Target, a bacterial tRNA (cytidine(34)-2'-O)-methyltransferase: MAFKIVLVEPQIPPNTGNIGRLCIATKSELHLVEPLGFDITEKAVRRAGLDYWKHINLTIHPSYAAFREAVGADARLFFFTKFATTTLYETKFQKDDYLVFGKETTGLPPEVHANEPKDRLLRVPMPGQDIVRSLNLAGTAHVAIYEALRQTEFNA

Starting minibinder, 67 residues: QLKDWGSVNLDGKNAKELFELMAELVEDYQEYGDSEEMKKMLVAFEKNLKKAISKVSTEELYELFFQ

Predicted starting complex, target first:
């Protein structure tokens, strides 16, 4: 598996769906941490005819605490937040790294990364941030995964 | 002008309309920031959205994943 993508309390179905497709394309796991802004059931997925959704290596966690407990002690987690001082381009990624993203409105709850090392908090830099204050969640995930892939798979 | 998100009527809206409003709220949150007023409106809207979503068919909701 390339990476482990974690969405904490995602709110908007198109964003999660686009990231699900991304996870298939990159051979990455998808982790959803409840509460979700929408219901996702296996029956609804099948009835909607979403053929590729069944190929997602998906885990749904009832809380961030449950997710964190399930994560191995040696796991590397990186948290994407606009408040980080380190950009994703200043970090070396490895296969199986966890890339953690927050909800569309308020981002990651501060307690999610409060006890994590400063170098595990990453931002996607925005040269136009004086006009546009954030990137779309799915867009942010695409940028992050493909930089990680560039380092680990496509690095010559 | 900032919409009063706590007072938006969600009754009778389909899944597409509900999540278009949610996307608009995300944009307003980005413009107006993390004020106490904005936080209160977000909480109220999320409560109303949860109730409205319970009345939407699962198939309609799922079609939004892959527009």
């Amino acid at each position: 598996m390339a990476f482990k993508i974690v969405l904490v309390e995602p709110q908007i179905p198109p964003n999660t769906g686009n990231i699900g497709r991304l996870c298939i394309a990159t051979k990455s796991e998808l982790h959803l941490v409840e509460p979700l802004g929408f219901d996702i059931t296996e029956k609804a997925v099948r009835r909607a005819g979403l053929d590729y959704w069944k190929h997602i290596n998906l885990t749904i966690h009832p809380s961030y605490a449950a997710f964190r407990e399930a994560v191995g002690a040696d796991a590397r987690l990186f948290f994407f937040t606009k408040f980080a001082t380190t950009t994703l381009y200043e970090t070396k990624f490895q296969k199986d790294d966890y890339l953690v993203f927050g909800k569309e409105t308020t981002g990651l709850p501060p307690e999610v990364h409060a006890n994590e090392p400063k170098d595990r908090l990453l931002r996607v830099p925005m040269p136009g941030q004086d006009i546009v204050r954030s990137l779309n969640l799915a867009g942010t995930a695409h940028v992050a995964i493909y930089e990680a892939l560039r380092q680990t798979e496509f690095n010559a | 002008q900032l919409k009063d998100w706590g007072s938006v009527n969600l009754d009778g809206k389909n899944a597409k309309e509900l999540f278009e409003l949610m996307a608009e709220l995300v944009e307003d949150y980005q413009e107006y920031g993390d004020s106490e007023e904005m936080k209160k409106m977000l909480v109220a809207f999320e409560k109303n959205l949860k109730k409205a979503i319970s009345k939407v068919s699962t198939e309609e909701l799922y079609e939004l994943f892959f527009q």

The site included a largely nonpolar target surface, from Pro13 and Phe38 to Ala48 and Trp53, covered by binder helix 3. Binder helices 1 and 2 met more polar target loops bearing Gln11, Glu104, Thr105, Arg133 and Ser134. All structures and binding outcomes here came from computation, not experiment. Each round made swaps in the best binder so far, called the template, and was compared with it.

In round 1, L42Y was predicted to be deleterious. Leu42, in binder helix 2, had rested against target Thr105, and the variant could not be placed reliably. The larger phenol ring may not have fitted there.

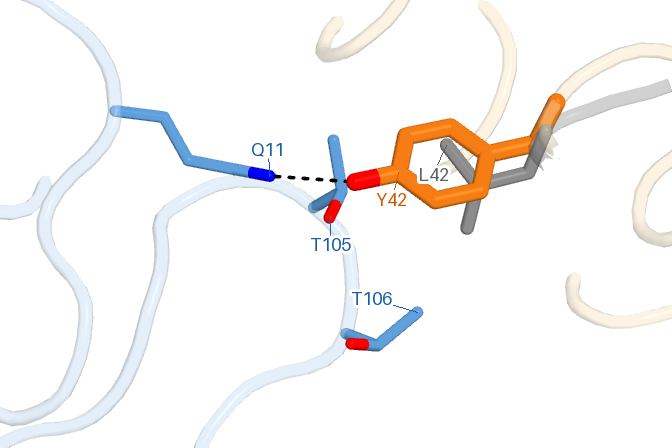
L42Y near target Gln11, Thr105 and Thr106, with the old side chain gray, the new one orange and target residues blue. Dashes in these pictures mark polar contacts in a single prediction; the text goes by what most predictions agree on, which may be fewer bonds.

In round 2, L61I increased predicted affinity and was carried forward. Leu61, in binder helix 3, had only grazed target Pro13 and Asp39, whereas isoleucine packed against Pro13 and Phe38. Branching nearer the backbone probably suited this nonpolar patch, although binder Val26 lost contact with target Thr105.

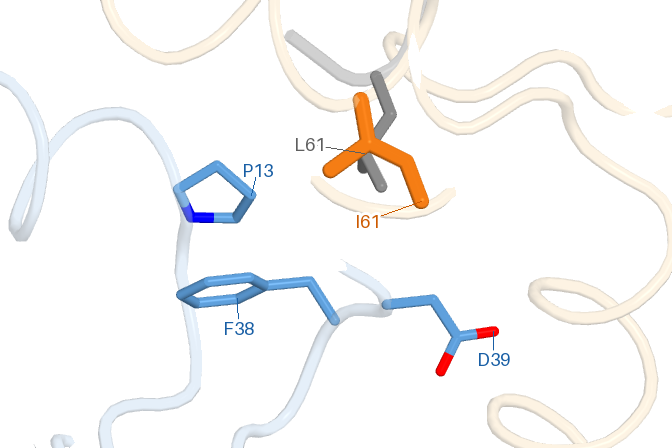
L61I beside target Pro13, Phe38 and Asp39.

Round 3 tried M22S/Y62Q, which was predicted to be roughly neutral and was not kept. In binder helix 1, Ser22 retained methionine's contact with target Ile12 but not Gln11. In helix 3, Gln62 gave up tyrosine's packing on target Ala44, Val45 and Ala48 and its hydrogen bond to the Val45 backbone. Binder Phe65 and Phe66 both gained contact with target Val45, possibly offsetting losses here and nearby.

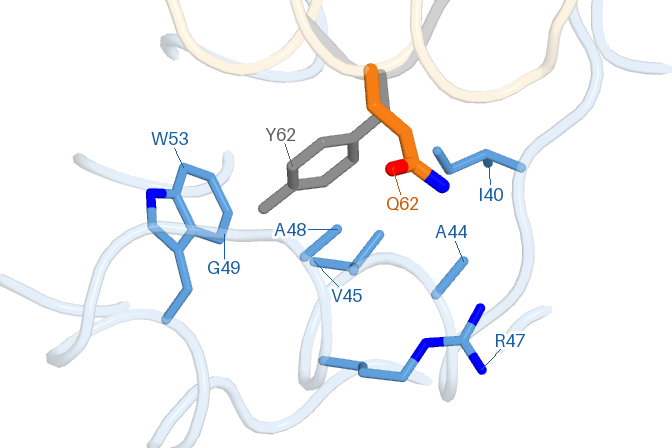
Y62Q with target Ile40, Ala44, Val45 and Ala48.

Round 4 introduced Q30H/E46Q, which was predicted to be beneficial and became the template. In binder helix 1, Gln30 had hydrogen-bonded to target Ser134 and, through its backbone, to Arg133. Histidine instead bonded to the backbone of target Glu104 and Thr105 and lay against Ser134. In helix 2, binder Gln46 lost glutamate's hydrogen bond to target Gln11. A compact polar ring plausibly suited these loops, but neither swap was tested alone.

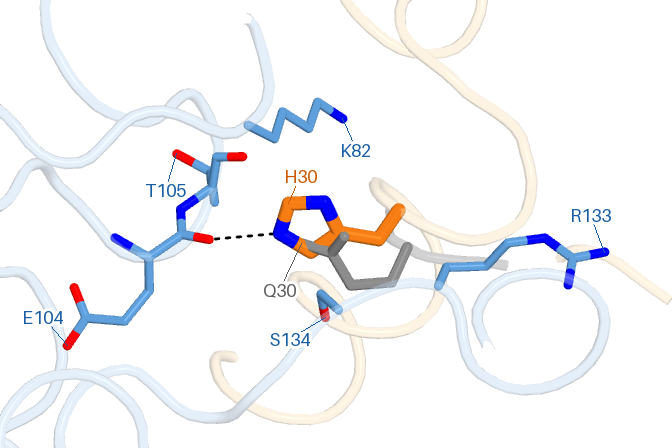
Q30H among target Glu104, Thr105, Arg133 and Ser134.

With F66I in round 5, predicted affinity decreased. Phe66, at the end of binder helix 3, had contacted target Gly49, Leu50 and Trp53, while isoleucine reached Leu50 and Tyr52. Losing aromatic packing against the tryptophan was a likely cost, and phenylalanine stayed.

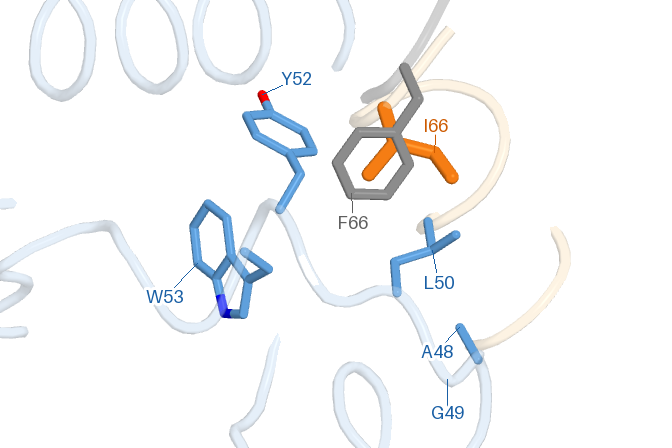
F66I near target Gly49, Leu50, Tyr52 and Trp53.

The round 6 pair, V26K/E31D, was predicted to be very harmful. In binder helix 1, Val26 had packed against target Glu104 and Glu31 had brushed target Arg133. The variant had no dependable binding model, despite charges that looked complementary. Lysine may have been too long for the valine's space, though its effect was not isolated.

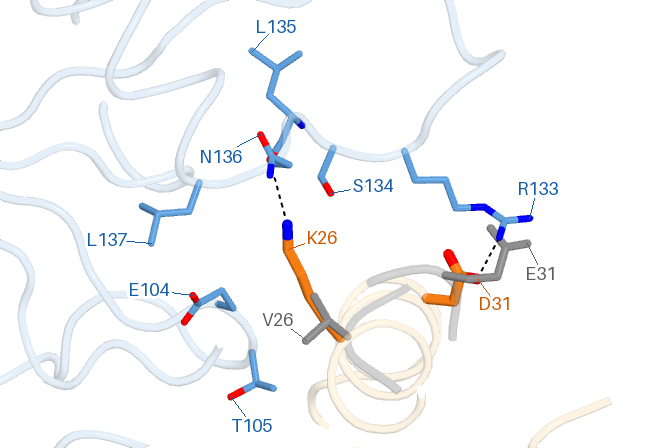
V26K/E31D with target Glu104, Thr105, Arg133 and Ser134.

Round 7 made H30K/E31W, expected to be a much weaker binder. Binder Lys30 still touched target Ser134 but lacked histidine's hydrogen bonds to the Glu104 and Thr105 backbone. Binder Trp31 packed against target Ile131, and both new residues bonded to target Arg133 through their backbones. These gains apparently could not replace what was lost.

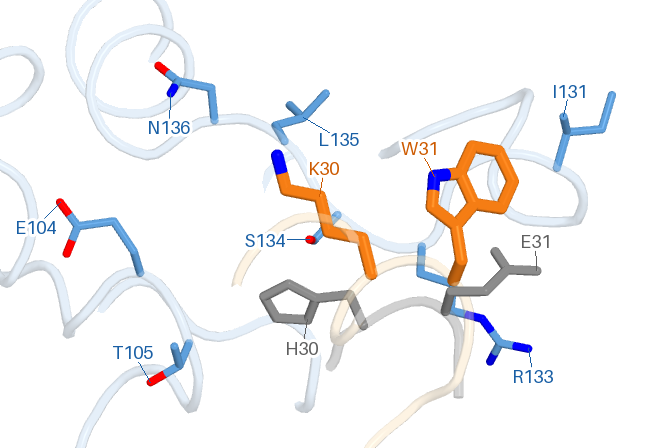
H30K/E31W near target Glu104, Thr105, Ile131, Arg133 and Ser134.

In round 8, H30Y/L64M was predicted to be strongly deleterious. It replaced both the hydrogen-bonding histidine and Leu64 of binder helix 3, which had sat against target Pro14. No trustworthy pose emerged, so the damage could not be traced to a particular contact or swap.

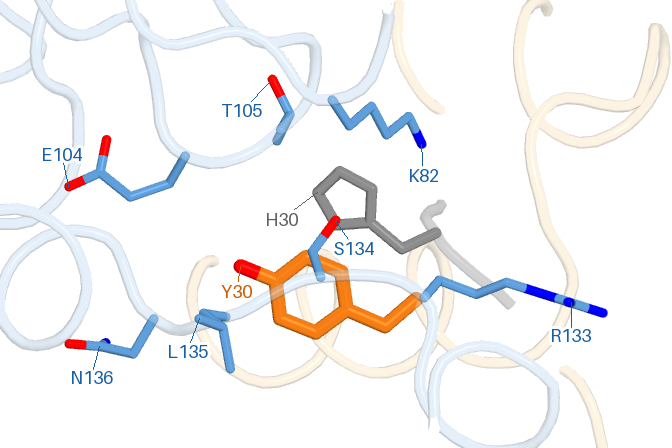
H30Y beside target Glu104, Thr105 and Ser134.

For L42F/Q67L in round 9, predicted affinity decreased sharply. Binder Phe42 met target Thr105 as leucine had, and the binder's terminal residue 67 still only skimmed target Asn18. Elsewhere, binder Val26 gained contact with target Thr105, while binder Phe66 parted from target Trp53. These modest shifts did not readily explain so large a drop.

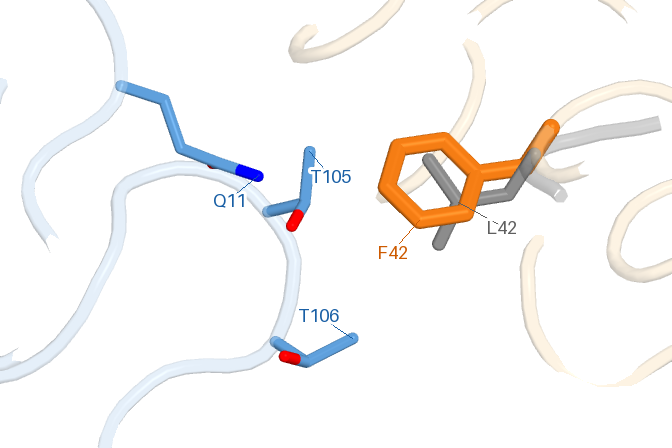
L42F with target Gln11, Thr105 and Thr106.

The round 10 swap, Y29I, was predicted to be harmful. Tyr29, in binder helix 1, had spanned target Thr105 and Thr106, but isoleucine reached only Thr105. Binder His30 also traded its hydrogen bond to target Thr105 for one to Ser134. The broad ring may have both covered this loop and helped position its neighbour.

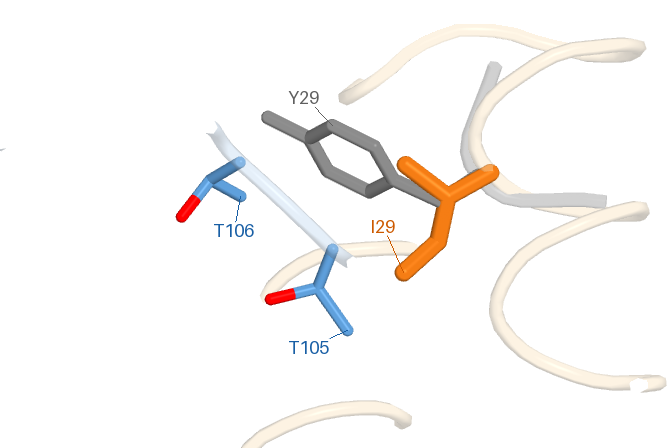
Y29I beside target Thr105 and Thr106.

Round 11 gave T58K/I61W, expected to be a far weaker binder. In binder helix 3, Thr58 had scarcely reached target Asp39, and Ile61 had lain against target Pro13. The variant could not be positioned with confidence. Tryptophan may have overfilled the space beside the proline, although the lysine could also have contributed.

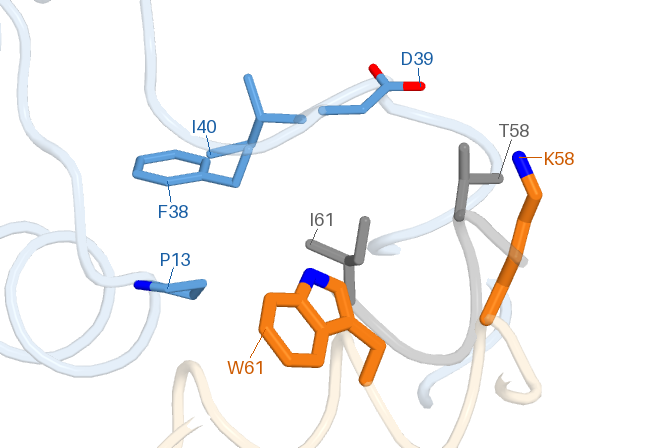
T58K/I61W near target Pro13, Phe38, Asp39 and Ile40.

In round 12, V26T/F65G greatly decreased predicted affinity. Phe65, in binder helix 3, had nestled among target Pro13, Thr16, Gly17, Phe38, Ile40 and Trp53, and binder Val26 had touched target Glu104. No reliable pose remained. Glycine, which lacks a side chain and tends to destabilize helices, presumably left that pocket empty, but the more polar threonine may have shared the blame.

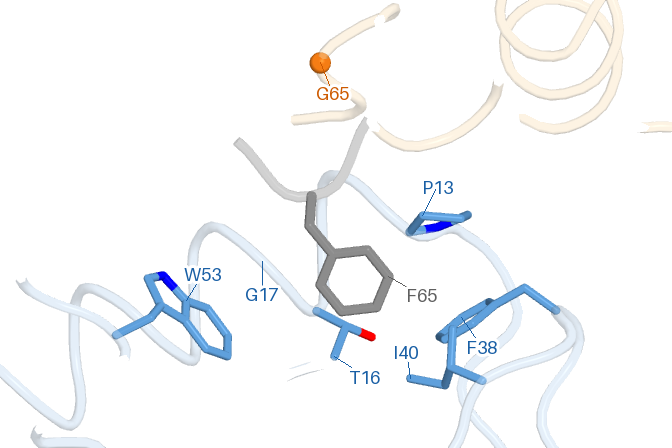
F65G, laid onto the template's pose, with target Pro13, Thr16, Gly17, Phe38, Ile40 and Trp53.

Round 13 combined A23Q/V26I in binder helix 1 and was predicted to be deleterious. Binder residue 23 stayed marginal to target Ile12, while binder Ile26 touched target Ile12 as well as Glu104. However, binder His30 lost its hydrogen bond to target Thr105, suggesting that added bulk had nudged the helix.

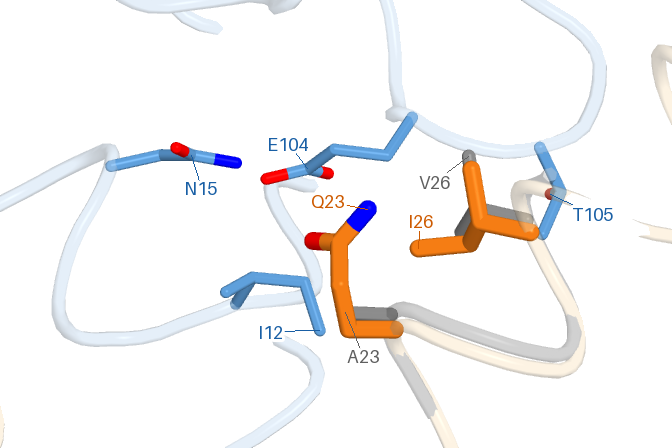
A23Q/V26I with target Ile12, Asn15, Glu104 and Thr105.

H30N, in round 14, was expected to give a weaker binder. Asparagine hydrogen-bonded to target Ser134 but lost histidine's packing there and its bonds to the target backbone at Glu104 and Thr105. As a single swap, it supported the inference that histidine's reach and shape mattered.

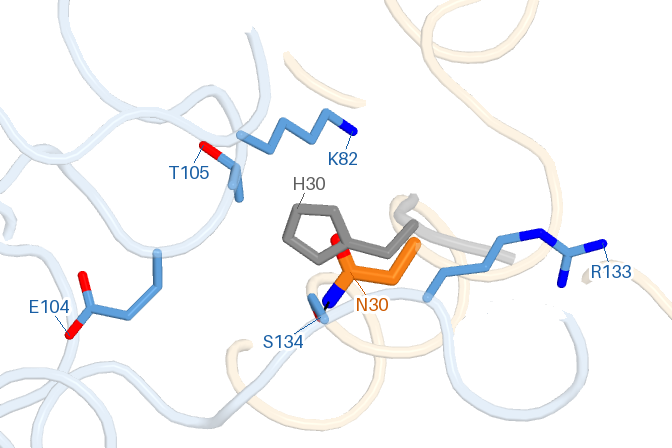
H30N among target Glu104, Thr105 and Ser134.

In round 15, Q46Y was predicted to be very harmful. Gln46, in binder helix 2, had made only glancing contact with target Gln11, and tyrosine added equally faint contacts with target Leu36 and Gly37. The contacts left this result unexplained.

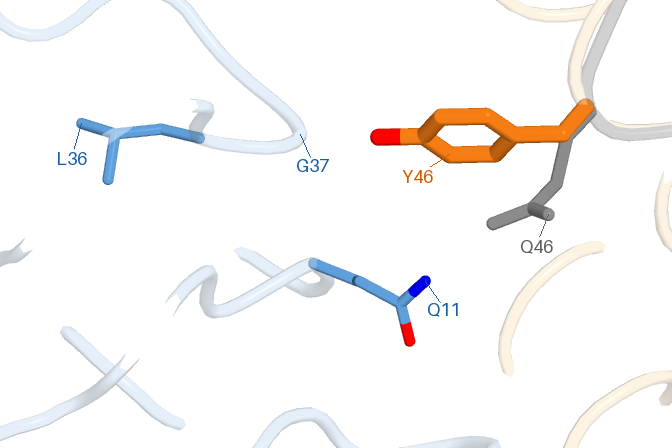
Q46Y near target Gln11, Leu36 and Gly37.

With M22Q/L64Y in round 16, predicted affinity decreased steeply. Binder Met22 had packed against target Gln11 and Ile12, and binder Leu64 against target Pro14, but the variant's placement was uncertain. Serine at binder position 22 had been tolerated within a pair, which cast some suspicion on the bulky tyrosine without establishing it as the cause.

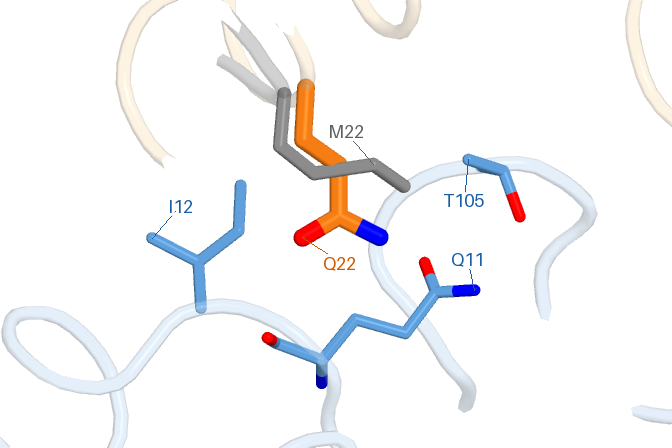
M22Q beside target Gln11, Ile12 and Thr105.

Round 17 tried Y62V/F65M, which was predicted to be helpful and became the template. In helix 3, binder Val62 kept tyrosine's contacts with target Ala44 and Ala48 and exchanged Ile40 for Val45. Binder Met65 retained target Pro13, Thr16, Gly17 and Ile40 but no longer reached Phe38 or Trp53. The smaller nonpolar pair may have let the helix seat more comfortably, though neither swap could be credited alone.

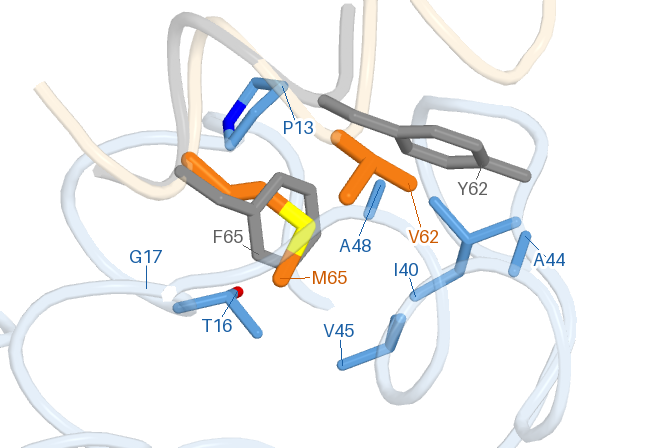
Y62V/F65M with target Pro13, Thr16, Gly17, Ile40, Ala44, Val45 and Ala48.

The best design overall carried Q30H/E46Q/L61I/Y62V/F65M. It had a confidently modelled interface and was expected to be a much stronger binder than the start.

Final sequence: QLKDWGSVNLDGKNAKELFELMAELVEDYHEYGDSEEMKKMLVAFQKNLKKAISKVSTEEIVELMFQ

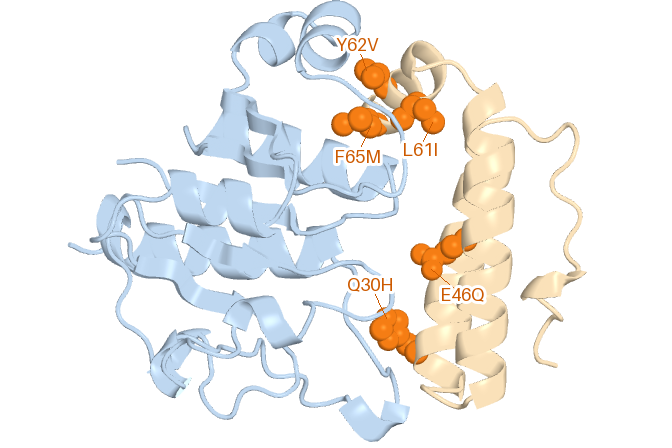
The final complex, with the target pale blue, the binder pale orange and side chains that differ from the start as orange spheres.

On the target's nonpolar surface, the predictions favored hydrophobic binder side chains of fitting size: Phe19, Ile61, Leu64 and Met65 around target Pro13, a compact Val62 against target Ala44, Val45 and Ala48, and an aromatic Phe66 against target Trp53. At the polar loops, they favored binder His30 hydrogen-bonded to the target Glu104 backbone, a small Val26 beside it, and binder Tyr29 and Leu42 against target Thr105. Binder Met22 covered target Gln11 and Ile12 but appeared less essential.

The predictions disfavored replacing binder His30, exchanging the rings at binder positions 29 or 66 for isoleucine, and placing tyrosine at 42 or 46. On the less direct evidence of paired swaps, they also argued against changing binder Val26 or Leu64, and against phenylalanine at 42, tryptophan at 61 or glycine at 65.